# Designing an antibody against a Cro/Cl family regulator

The target is a Cro/Cl family transcriptional regulator from Halieaceae.

Target sequence: MSVDEVIRYFGNNASAAARALNTTPHNIYRWRREGQVPRGRQYELHLKTRGELQADGFDPDADYLAIGRTLAQ

Starting antibody Fv, numbered sequentially along each chain: VH: QVKLVQSGAEVKKPGASVKVSCKASGYTFTRHWVAWVRQAPGQGLEWIGEILAILDMTNYAQKFQGRATMTADTSTSTVYMELSSLRSEDTAVYYCARAGDGLLGDEVWGQGTTVTVSS VL: DIQMTQSPSSLSASVGDRVTITCQASQDISDNLNWYQQKPGKAPKLLIYYADDLLSGVPSRFSGSGSGTDYTFTISSLQPEDIATYYCQQDYSPTLTFGGGTKVEIK

Predicted starting complex, target first:
Amino acid sequence: MSVDEVIRYFGNNASAAARALNTTPHNIYRWRREGQVPRGRQYELHLKTRGELQADGFDPDADYLAIGRTLAQ
Amino acid sequence: QVKLVQSGAEVKKPGASVKVSCKASGYTFTRHWVAWVRQAPGQGLEWIGEILAILDMTNYAQKFQGRATMTADTSTSTVYMELSSLRSEDTAVYYCARAGDGLLGDEVWGQGTTVTVSS
Amino acid sequence: DIQMTQSPSSLSASVGDRVTITCQASQDISDNLNWYQQKPGKAPKLLIYYADDLLSGVPSRFSGSGSGTDYTFTISSLQPEDIATYYCQQDYSPTLTFGGGTKVEIK
């Protein structure tokens, strides 16, 4: 998922997206500038949205281990 | 067409609770924060809190922590706001609202629910 | 919670006048500041988001400016239909807050 996809998913509002991710609007703008939603956040959103937002290059065999580590933190 | 339809007016005594409903239609309501805002007669707008159903998240203004409780029923596309330990200063019009997007101005407000608290 | 101090609480101006309303946040909100218009008996309406971005369909006589803790809302030429109460509102924090409002009247 791109940062712009996340913003659109939560109503085209960067502040609304920041609240949904329990982060700040500053971090949303930083991710947009850097070109990526952090991988842990991508997996979190993939699970919580039941795949409506998808982690980039999601591989069920490899990425379930990464998802397990993210949820444990 | 995007709509938020609220439950009807309530009259309550001090110490009681009130539960206001907000039924969403015309959009995927679970993806949007639904806020509750109140306005006492002749007074300004006061943000109570918001709920995001898809992530099971709520935020409450400090003033309403412990008194306000928001829930969502995804099967009926309905959000609820319950306010406990009512006082006369809780007399207000209570609005639910979905924030608009910055590109299309799709902000949506419910019609308001008048809650009157009197002894 | 971030406190929003809005000034003035009311004002009276003539049609065609420039109207200025200010809003001060208790901390830096990094332009996460919205302006709402509320006409009597109606729900509020968003006019400006992210300090200075007008929503589609909002007349160009409305503008926003500012940064950090200090923000300004301007009506360049007041019209009769602009009689309303105006509110700033921050959405930087998870706990959103409104300013106290500014009632604008025609004298």
């Amino acid at each position: 998922m791109s940062v712009d996809e996340v913003i659109r998913y939560f109503g085209n509002n960067a502040s609304a997206a920041a609240r949904a991710l329990n982060t700040t609007p500053h971090n949303i703008y930083r991710w947009r500038r850097e070109g990526q939603v952090p991988r842990g956040r991508q997996y979190e959103l993939h699970l919580k949205t039941r795949g409506e937002l998808q982690a980039d290059g999601f591989d069920p065999d490899a990425d379930y281990l990464a998802i397990g580590r993210t949820l444990a933190q | 067409q995007v709509k938020l339809v609220q439950s009807g007016a309530e009259v309550k005594k001090p110490g009681a609770s009130v539960k206001v409903s907000c039924k969403a239609s015309g959009y995927t309501f679970t993806r949007h924060w639904v806020a509750w805002v109140r306005q006492a007669p002749g007074q300004g707008l006061e943000w109570i809190g918001e709920i995001l159903a898809i992530l099971d998240m709520t935020n409450y203004a400090q003033k309403f922590q412990g008194r306000a409780t928001m829930t969502a029923d995804t099967s009926t596309s309905t959000v609820y706001m319950e306010l406990s330990s009512l006082r006369s200063e809780d007399t207000a019009v209570y609005y639910c609202a979905r924030a608009g997007d910055g590109l299309l101005g799709d902000e949506v407000w419910g019609q308001g629910t008048t809650v009157t608290v009197s002894s | 919670d971030i406190q929003m101090t809005q000034s003035p609480s009311s004002l009276s101006a003539s049609v065609g006048d420039r109207v200025t309303i200010t809003c001060q946040a208790s901390q830096d909100i990094s332009d996460n500041l919205n302006w709402y218009q509320q006409k009597p008996g109606k729900a509020p309406k968003l006019l400006i988001y992210y300090a200075d971005d007008l929503l589609s369909g909002v007349p160009s006589r409305f503008s926003g400016s500012g940064s950090g803790t200090d923000y300004t809302f301007t009506i360049s030429s007041l019209q009769p239909e602009d009689i309303a109460t105006y509110y700033c509102q921050q959405d930087y924090s998870p706990t959103l807050t409104f300013g106290g409002g500014t009632k604008v009247e025609i004298k």

Every structure and outcome here is a computed prediction, not a laboratory measurement.

## Round 1

The starting design, our first baseline, has no reliable pose, so its contacts are unknown. Would heavy His32Arg + Asp101Asn, in CDR-H1 and CDR-H3, give a firmer predicted hold?

Result: No, a looser one. The pose remains uncertain, leaving no contacts to explain why.

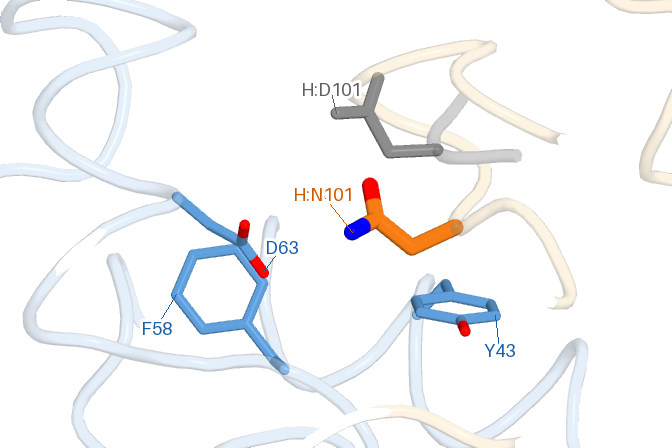
Heavy Asp101Asn near target Tyr43, Phe58 and Asp63, with the old binder laid onto the new pose (old side chain gray, new orange, target blue). These views use one predicted model apiece and draw its polar contacts as dashes; the text follows the consensus of the predictions, so the two can differ.

## Round 2

Heavy Leu55 in CDR-H2 has no established partner. Does Leu55Phe hurt predicted binding?

Result: No, it helps, and becomes the baseline. A definite pose appears, with the ring against target Phe10, Ala20, Leu45, Lys48 and Thr49. A broad aromatic face probably fills this largely nonpolar patch better than leucine.

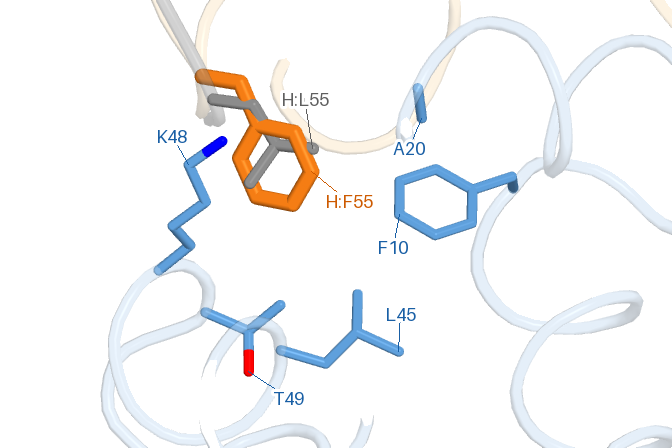
Heavy Leu55Phe with target Phe10, Ala20, Leu45, Lys48 and Thr49.

## Round 3

Heavy Phe55 occupies that patch, while light Leu96 in CDR-L3 rests against target Arg19. Is heavy Phe55Val + light Leu96Met a predicted improvement or regression?

Result: A large regression. The pose becomes unreliable. Valine is probably too small to replace the ring, though the light replacement may contribute.

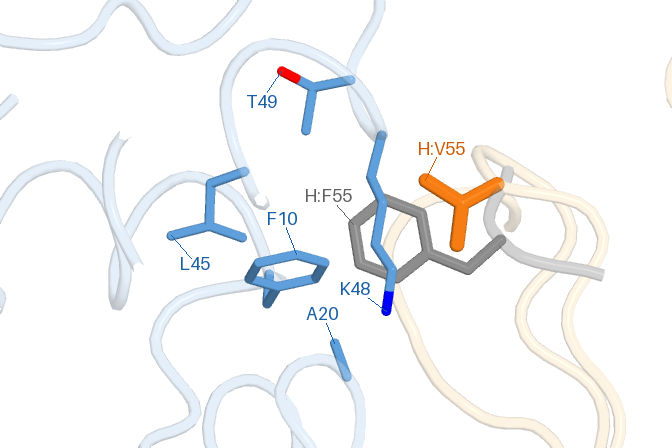
Heavy Phe55Val with target Phe10, Ala20, Leu45, Lys48 and Thr49.

## Round 4

Heavy Met57 in CDR-H2 contacts target Ala20, and heavy Asp106 in CDR-H3 grazes target Asn12. Does Met57Ser + Asp106Tyr compromise predicted binding?

Result: Yes. The antibody no longer settles convincingly. Serine may be too short to reach the target, but either replacement could be responsible.

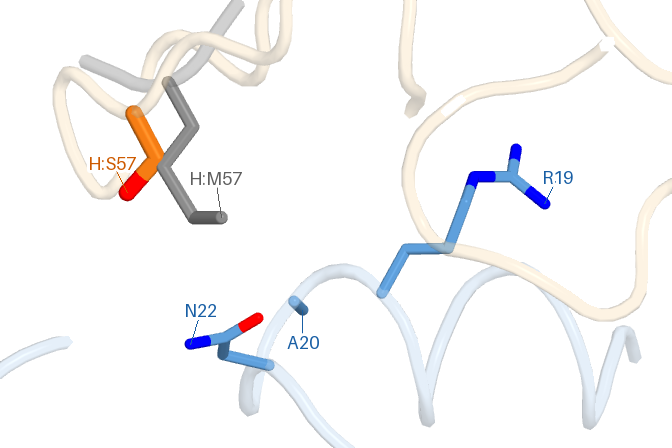
Heavy Met57Ser with target Arg19, Ala20 and Asn22.

## Round 5

Heavy Arg31 in CDR-H1 lies against target Tyr9 and forms a salt bridge with target Glu52. Does Arg31Val send predicted binding up, down or nowhere?

Result: Sharply down. This lone replacement leaves no dependable pose, suggesting that the site needs arginine's reach, its positive charge or both.

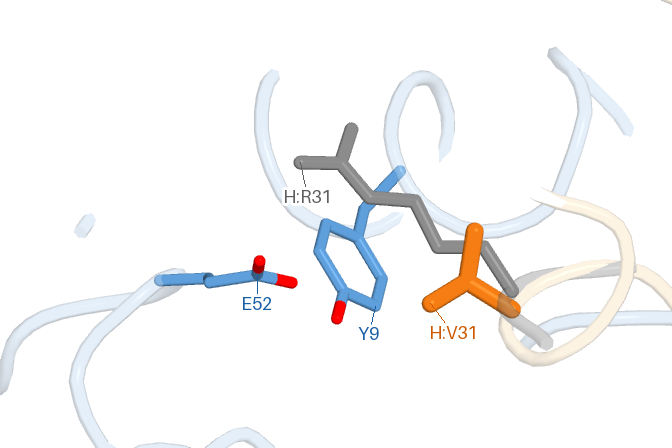
Heavy Arg31Val with target Tyr9 and Glu52.

## Round 6

Heavy Met57 contacts target Ala20, while heavy Gly100 in CDR-H3 only brushes target Gly11. Is Met57Gln + Gly100Leu likely to harm binding?

Result: No, a large benefit is predicted, and both enter the baseline. Gln57 keeps the Ala20 contact and hydrogen-bonds to target Asn22 and the backbone of target Arg19. The Leu100 backbone bonds to target Asn13. Heavy His32 and Asp101 now meet target Gly11, and Asp101 hydrogen-bonds to target Asn12.

Glutamine's amide plausibly adds polar bonding at a methionine-like length, while leucine may steady the loop. Their contributions cannot be separated.

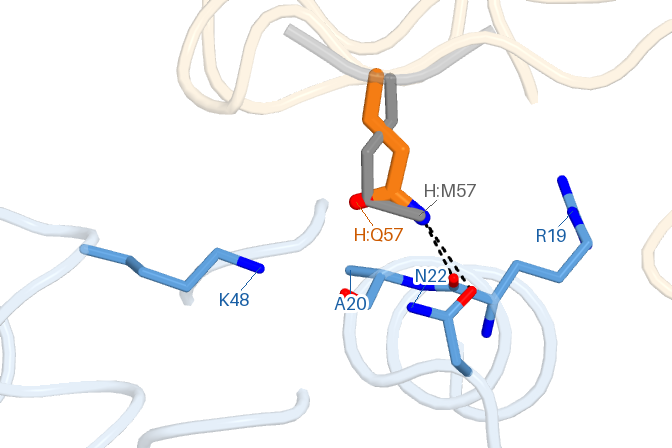
Heavy Met57Gln with target Arg19, Ala20, Asn22 and Lys48.

## Round 7

Heavy Gly102 in CDR-H3 makes backbone-to-backbone hydrogen bonds with target Gly11 and Asn12; light Ser93 in CDR-L3 skims target Arg19. Would heavy Gly102Val + light Ser93Lys hold more firmly in the model?

Result: Yes, and the pair is carried forward. Val102 loses the Gly11 bond but keeps the Asn12 bond and adds packing there. Lys93 finds no lasting partner, while light Pro94 now meets Arg19. Either packing gain could explain the benefit.

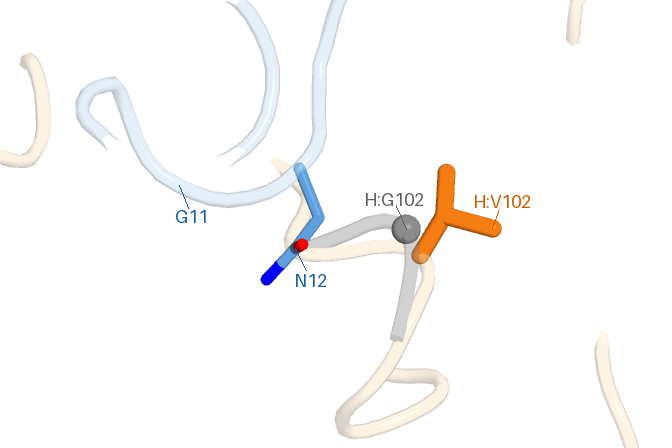
Heavy Gly102Val with target Gly11 and Asn12.

## Round 8

Light Tyr50 in CDR-L2 leans on target Tyr29, and light Tyr92 in CDR-L3 covers target Thr24 and Pro25. Does Tyr50Phe + Tyr92Leu hurt predicted binding?

Result: Yes. Phe50 has no consistent contact, Leu92 retains only Pro25, and light Asn32 loses its hold on that proline. Reduced coverage where this target helix begins may be the cost.

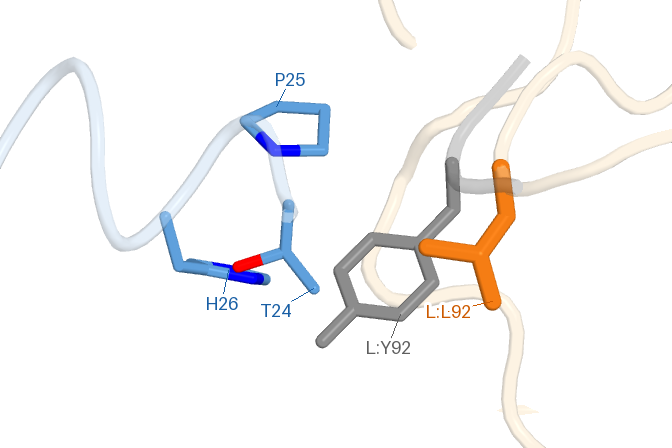
Light Tyr92Leu with target Thr24, Pro25 and His26.

## Round 9

Heavy Asp101 contacts target Gly11 and hydrogen-bonds to target Asn12. Light Asp91 in CDR-L3 sits against target Ser15, bonding through its own backbone. Does heavy Asp101Gly + light Asp91Glu improve or worsen predicted binding?

Result: It worsens it greatly. Glu91 keeps Ser15 and adds a hydrogen bond to target Asn13 and a salt bridge with target Arg19. But Gly101 scarcely reaches Gly11, and heavy Val102 also loses Asn12. A loosened CDR-H3 apparently outweighs the new bonds.

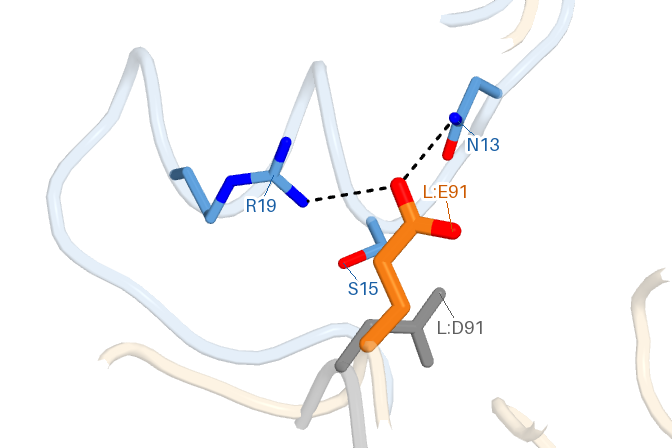
Light Asp91Glu with target Asn13, Ser15 and Arg19.

## Round 10

Light Tyr50 rests on target Tyr29. Does Tyr50Ala compromise predicted binding?

Result: No, it roughly matches the baseline, which is retained. The contact disappears, so it seems dispensable. In hindsight, Tyr92Leu is the likelier cause in round 8.

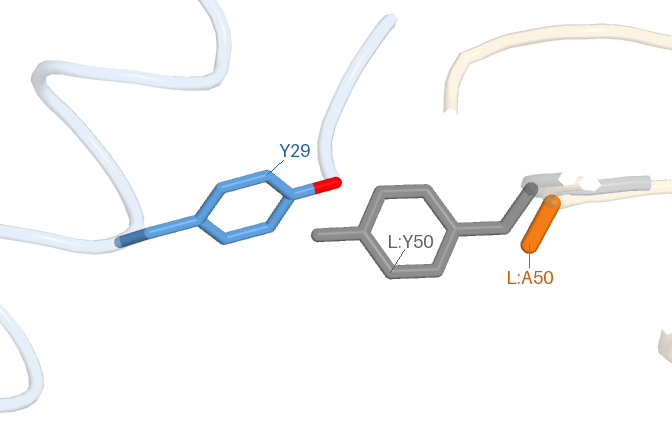
Light Tyr50Ala with target Tyr29.

## Round 11

Heavy Phe55 contacts target Phe10, Ala20, Lys48 and Thr49. Heavy Asn59 in CDR-H2 grazes target Arg19, and heavy Asp101 holds target Gly11 and Asn12. Up, down or flat: where does Phe55Trp + Asn59Gln + Asp101Arg take predicted binding?

Result: Far down. No trustworthy pose remains. Tryptophan may overfill the patch, or the charge reversal may disrupt CDR-H3; no replacement is isolated.

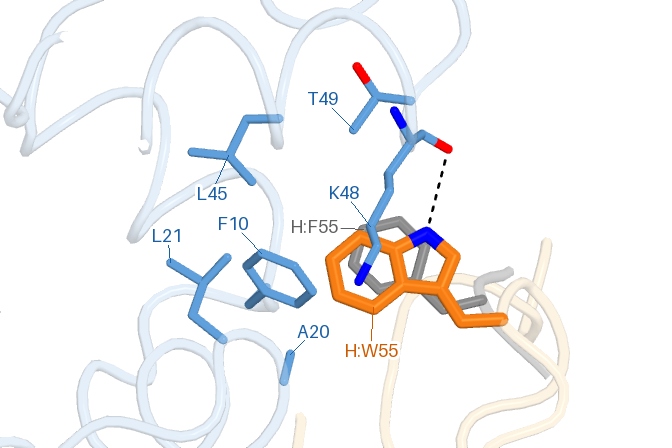
Heavy Phe55Trp with target Phe10, Ala20, Leu21, Leu45, Lys48 and Thr49.

## Round 12

Light Tyr50 touches target Tyr29, and light Leu96 touches target Arg19. Is Tyr50Thr + Leu96Met likely to harm binding?

Result: Yes, harm is predicted. Thr50 lets go, Met96 still meets Arg19, and heavy Val102 loses its backbone bond to target Asn12. Since alanine is tolerated at light position 50, methionine may be unsettling the neighboring heavy loop, though threonine could carry its own cost.

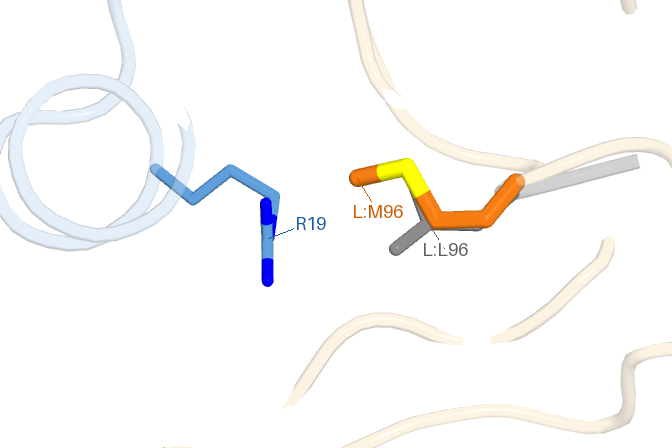
Light Leu96Met with target Arg19.

## Round 13

Heavy Leu52 in CDR-H2 nestles against target Phe10 and Ala20; light Tyr92 covers target Thr24 and Pro25. Would heavy Leu52Gln + light Tyr92Glu give a firmer predicted hold?

Result: No, a much weaker one. Gln52 only skims Phe10, and Glu92 hardly reaches Thr24 and Pro25. These polar side chains probably substitute poorly for nonpolar packing.

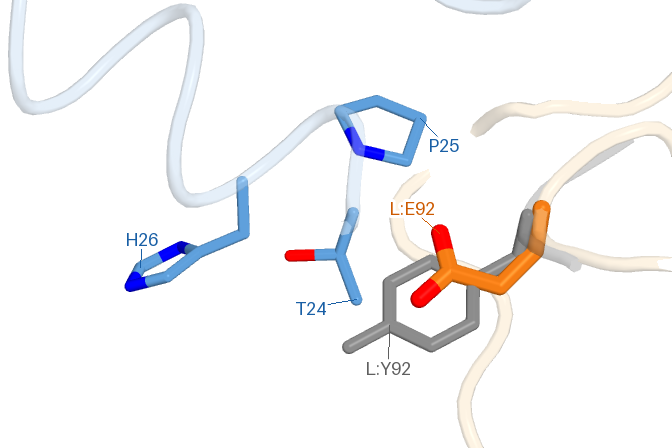
Light Tyr92Glu with target Thr24, Pro25 and His26.

## Round 14

Heavy Leu52 contacts target Phe10 and Ala20, while heavy Gln57 engages target Arg19, Ala20 and Asn22. Does Leu52Met + Gln57Val hurt predicted binding?

Result: Yes. Met52 keeps both partners, but Val57 keeps none. Contacts also shift around target Tyr9 and Gly11, with heavy Arg31 losing its salt bridge and heavy Asp101 its hydrogen bond. The short valine, whose side chain cannot hydrogen-bond, is the likelier cause.

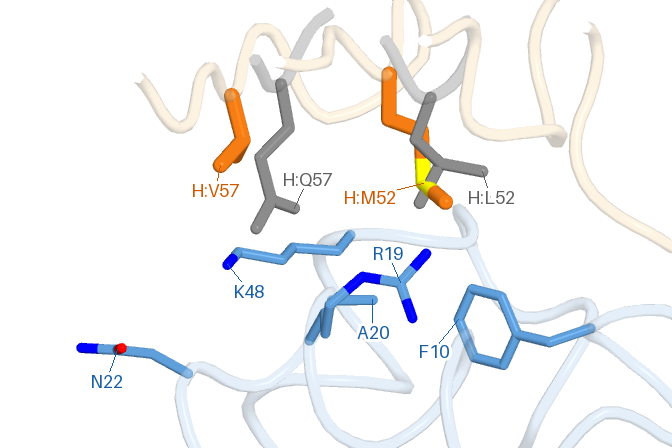
Heavy Leu52Met + Gln57Val with target Phe10, Arg19, Ala20, Asn22 and Lys48.

## Round 15

In CDR-H1, heavy His32 touches target Gly11, and heavy Trp33 covers target Ala16, Arg19 and Ala20, hydrogen-bonding to the Ala16 backbone. Heavy Leu103 in CDR-H3 meets target Asn12. Is His32Tyr + Trp33Phe + Leu103Val a predicted improvement or regression?

Result: An improvement, and all three join the baseline. Each keeps its packing partners, and the tryptophan's hydrogen bond is gone, so it appears nonessential. The contacts do not explain the gain.

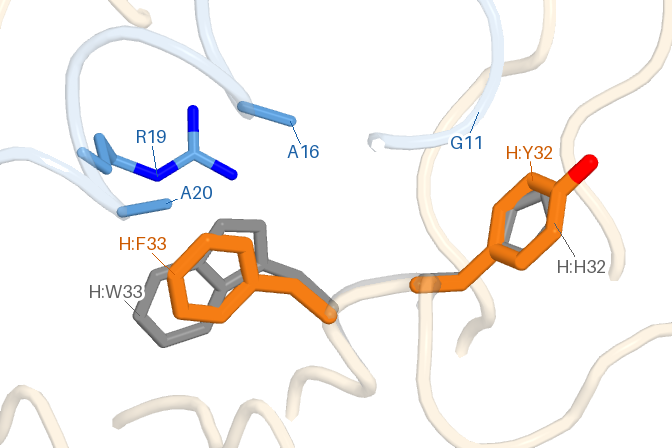
Heavy Trp33Phe + His32Tyr with target Gly11, Ala16, Arg19 and Ala20.

## Round 16

Heavy Phe33 spans target Ala16, Arg19 and Ala20, and light Tyr50 meets target Tyr29. Does heavy Phe33Pro + light Tyr50Phe compromise predicted binding?

Result: Yes. Phe50 keeps Tyr29 this time, but Pro33 reaches only Ala16. Proline probably covers too little of the target helix and may distort its own loop.

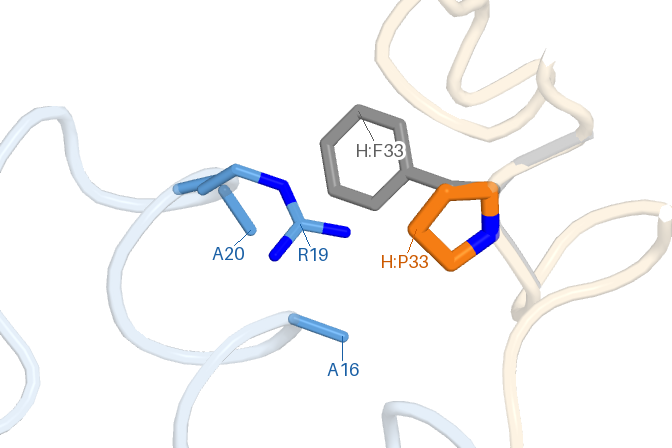
Heavy Phe33Pro with target Ala16, Arg19 and Ala20.

## What this target wants

The best design, from round 15, has a confidently modelled interface and is predicted to bind far better than the start. It carries heavy His32Tyr + Trp33Phe + Leu55Phe + Met57Gln + Gly100Leu + Gly102Val + Leu103Val and light Ser93Lys.

Final sequence: VH: QVKLVQSGAEVKKPGASVKVSCKASGYTFTRYFVAWVRQAPGQGLEWIGEILAIFDQTNYAQKFQGRATMTADTSTSTVYMELSSLRSEDTAVYYCARALDVVLGDEVWGQGTTVTVSS VL: DIQMTQSPSSLSASVGDRVTITCQASQDISDNLNWYQQKPGKAPKLLIYYADDLLSGVPSRFSGSGSGTDYTFTISSLQPEDIATYYCQQDYKPTLTFGGGTKVEIK

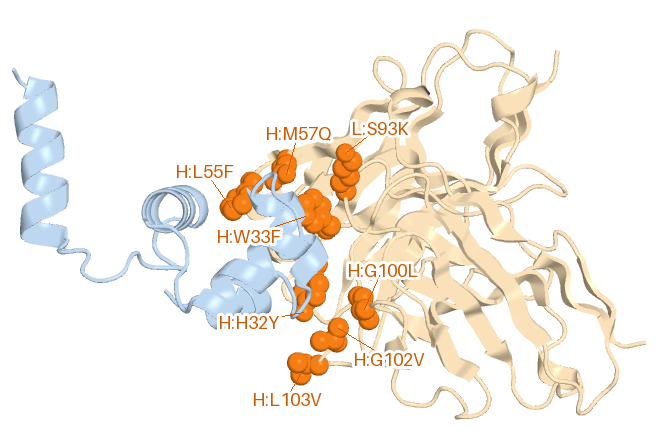
The final complex, with the target pale blue, the binder pale orange and side chains that differ from the start as orange spheres.

The predictions favor a nonpolar core around target Phe10 and Ala20: phenylalanine at heavy 55, leucine at heavy 52 and an aromatic ring at heavy 33. Around it, they favor heavy Arg31 pairing with target Glu52, heavy Gln57 bonding to the target Arg19 backbone, and heavy residues 100 to 103, including Asp101, gripping the target loop from Gly11 to Asn13. Heavy Glu50 also forms a salt bridge with target Arg19, though it is never varied.

On the light chain, they favor Tyr92 over target Thr24 and Pro25 and Leu96 beside target Arg19, while Tyr50 appears optional. Only the preferences at heavy 31 and 55 and the tolerance at light 50 rest on single replacements; the others are inferred from combinations.

The predictions argue against short side chains at heavy 31, 33, 55 and 57, polar replacements at heavy 52 or light 92, and gaining new bonds at the expense of the CDR-H3 grip on target Asn12.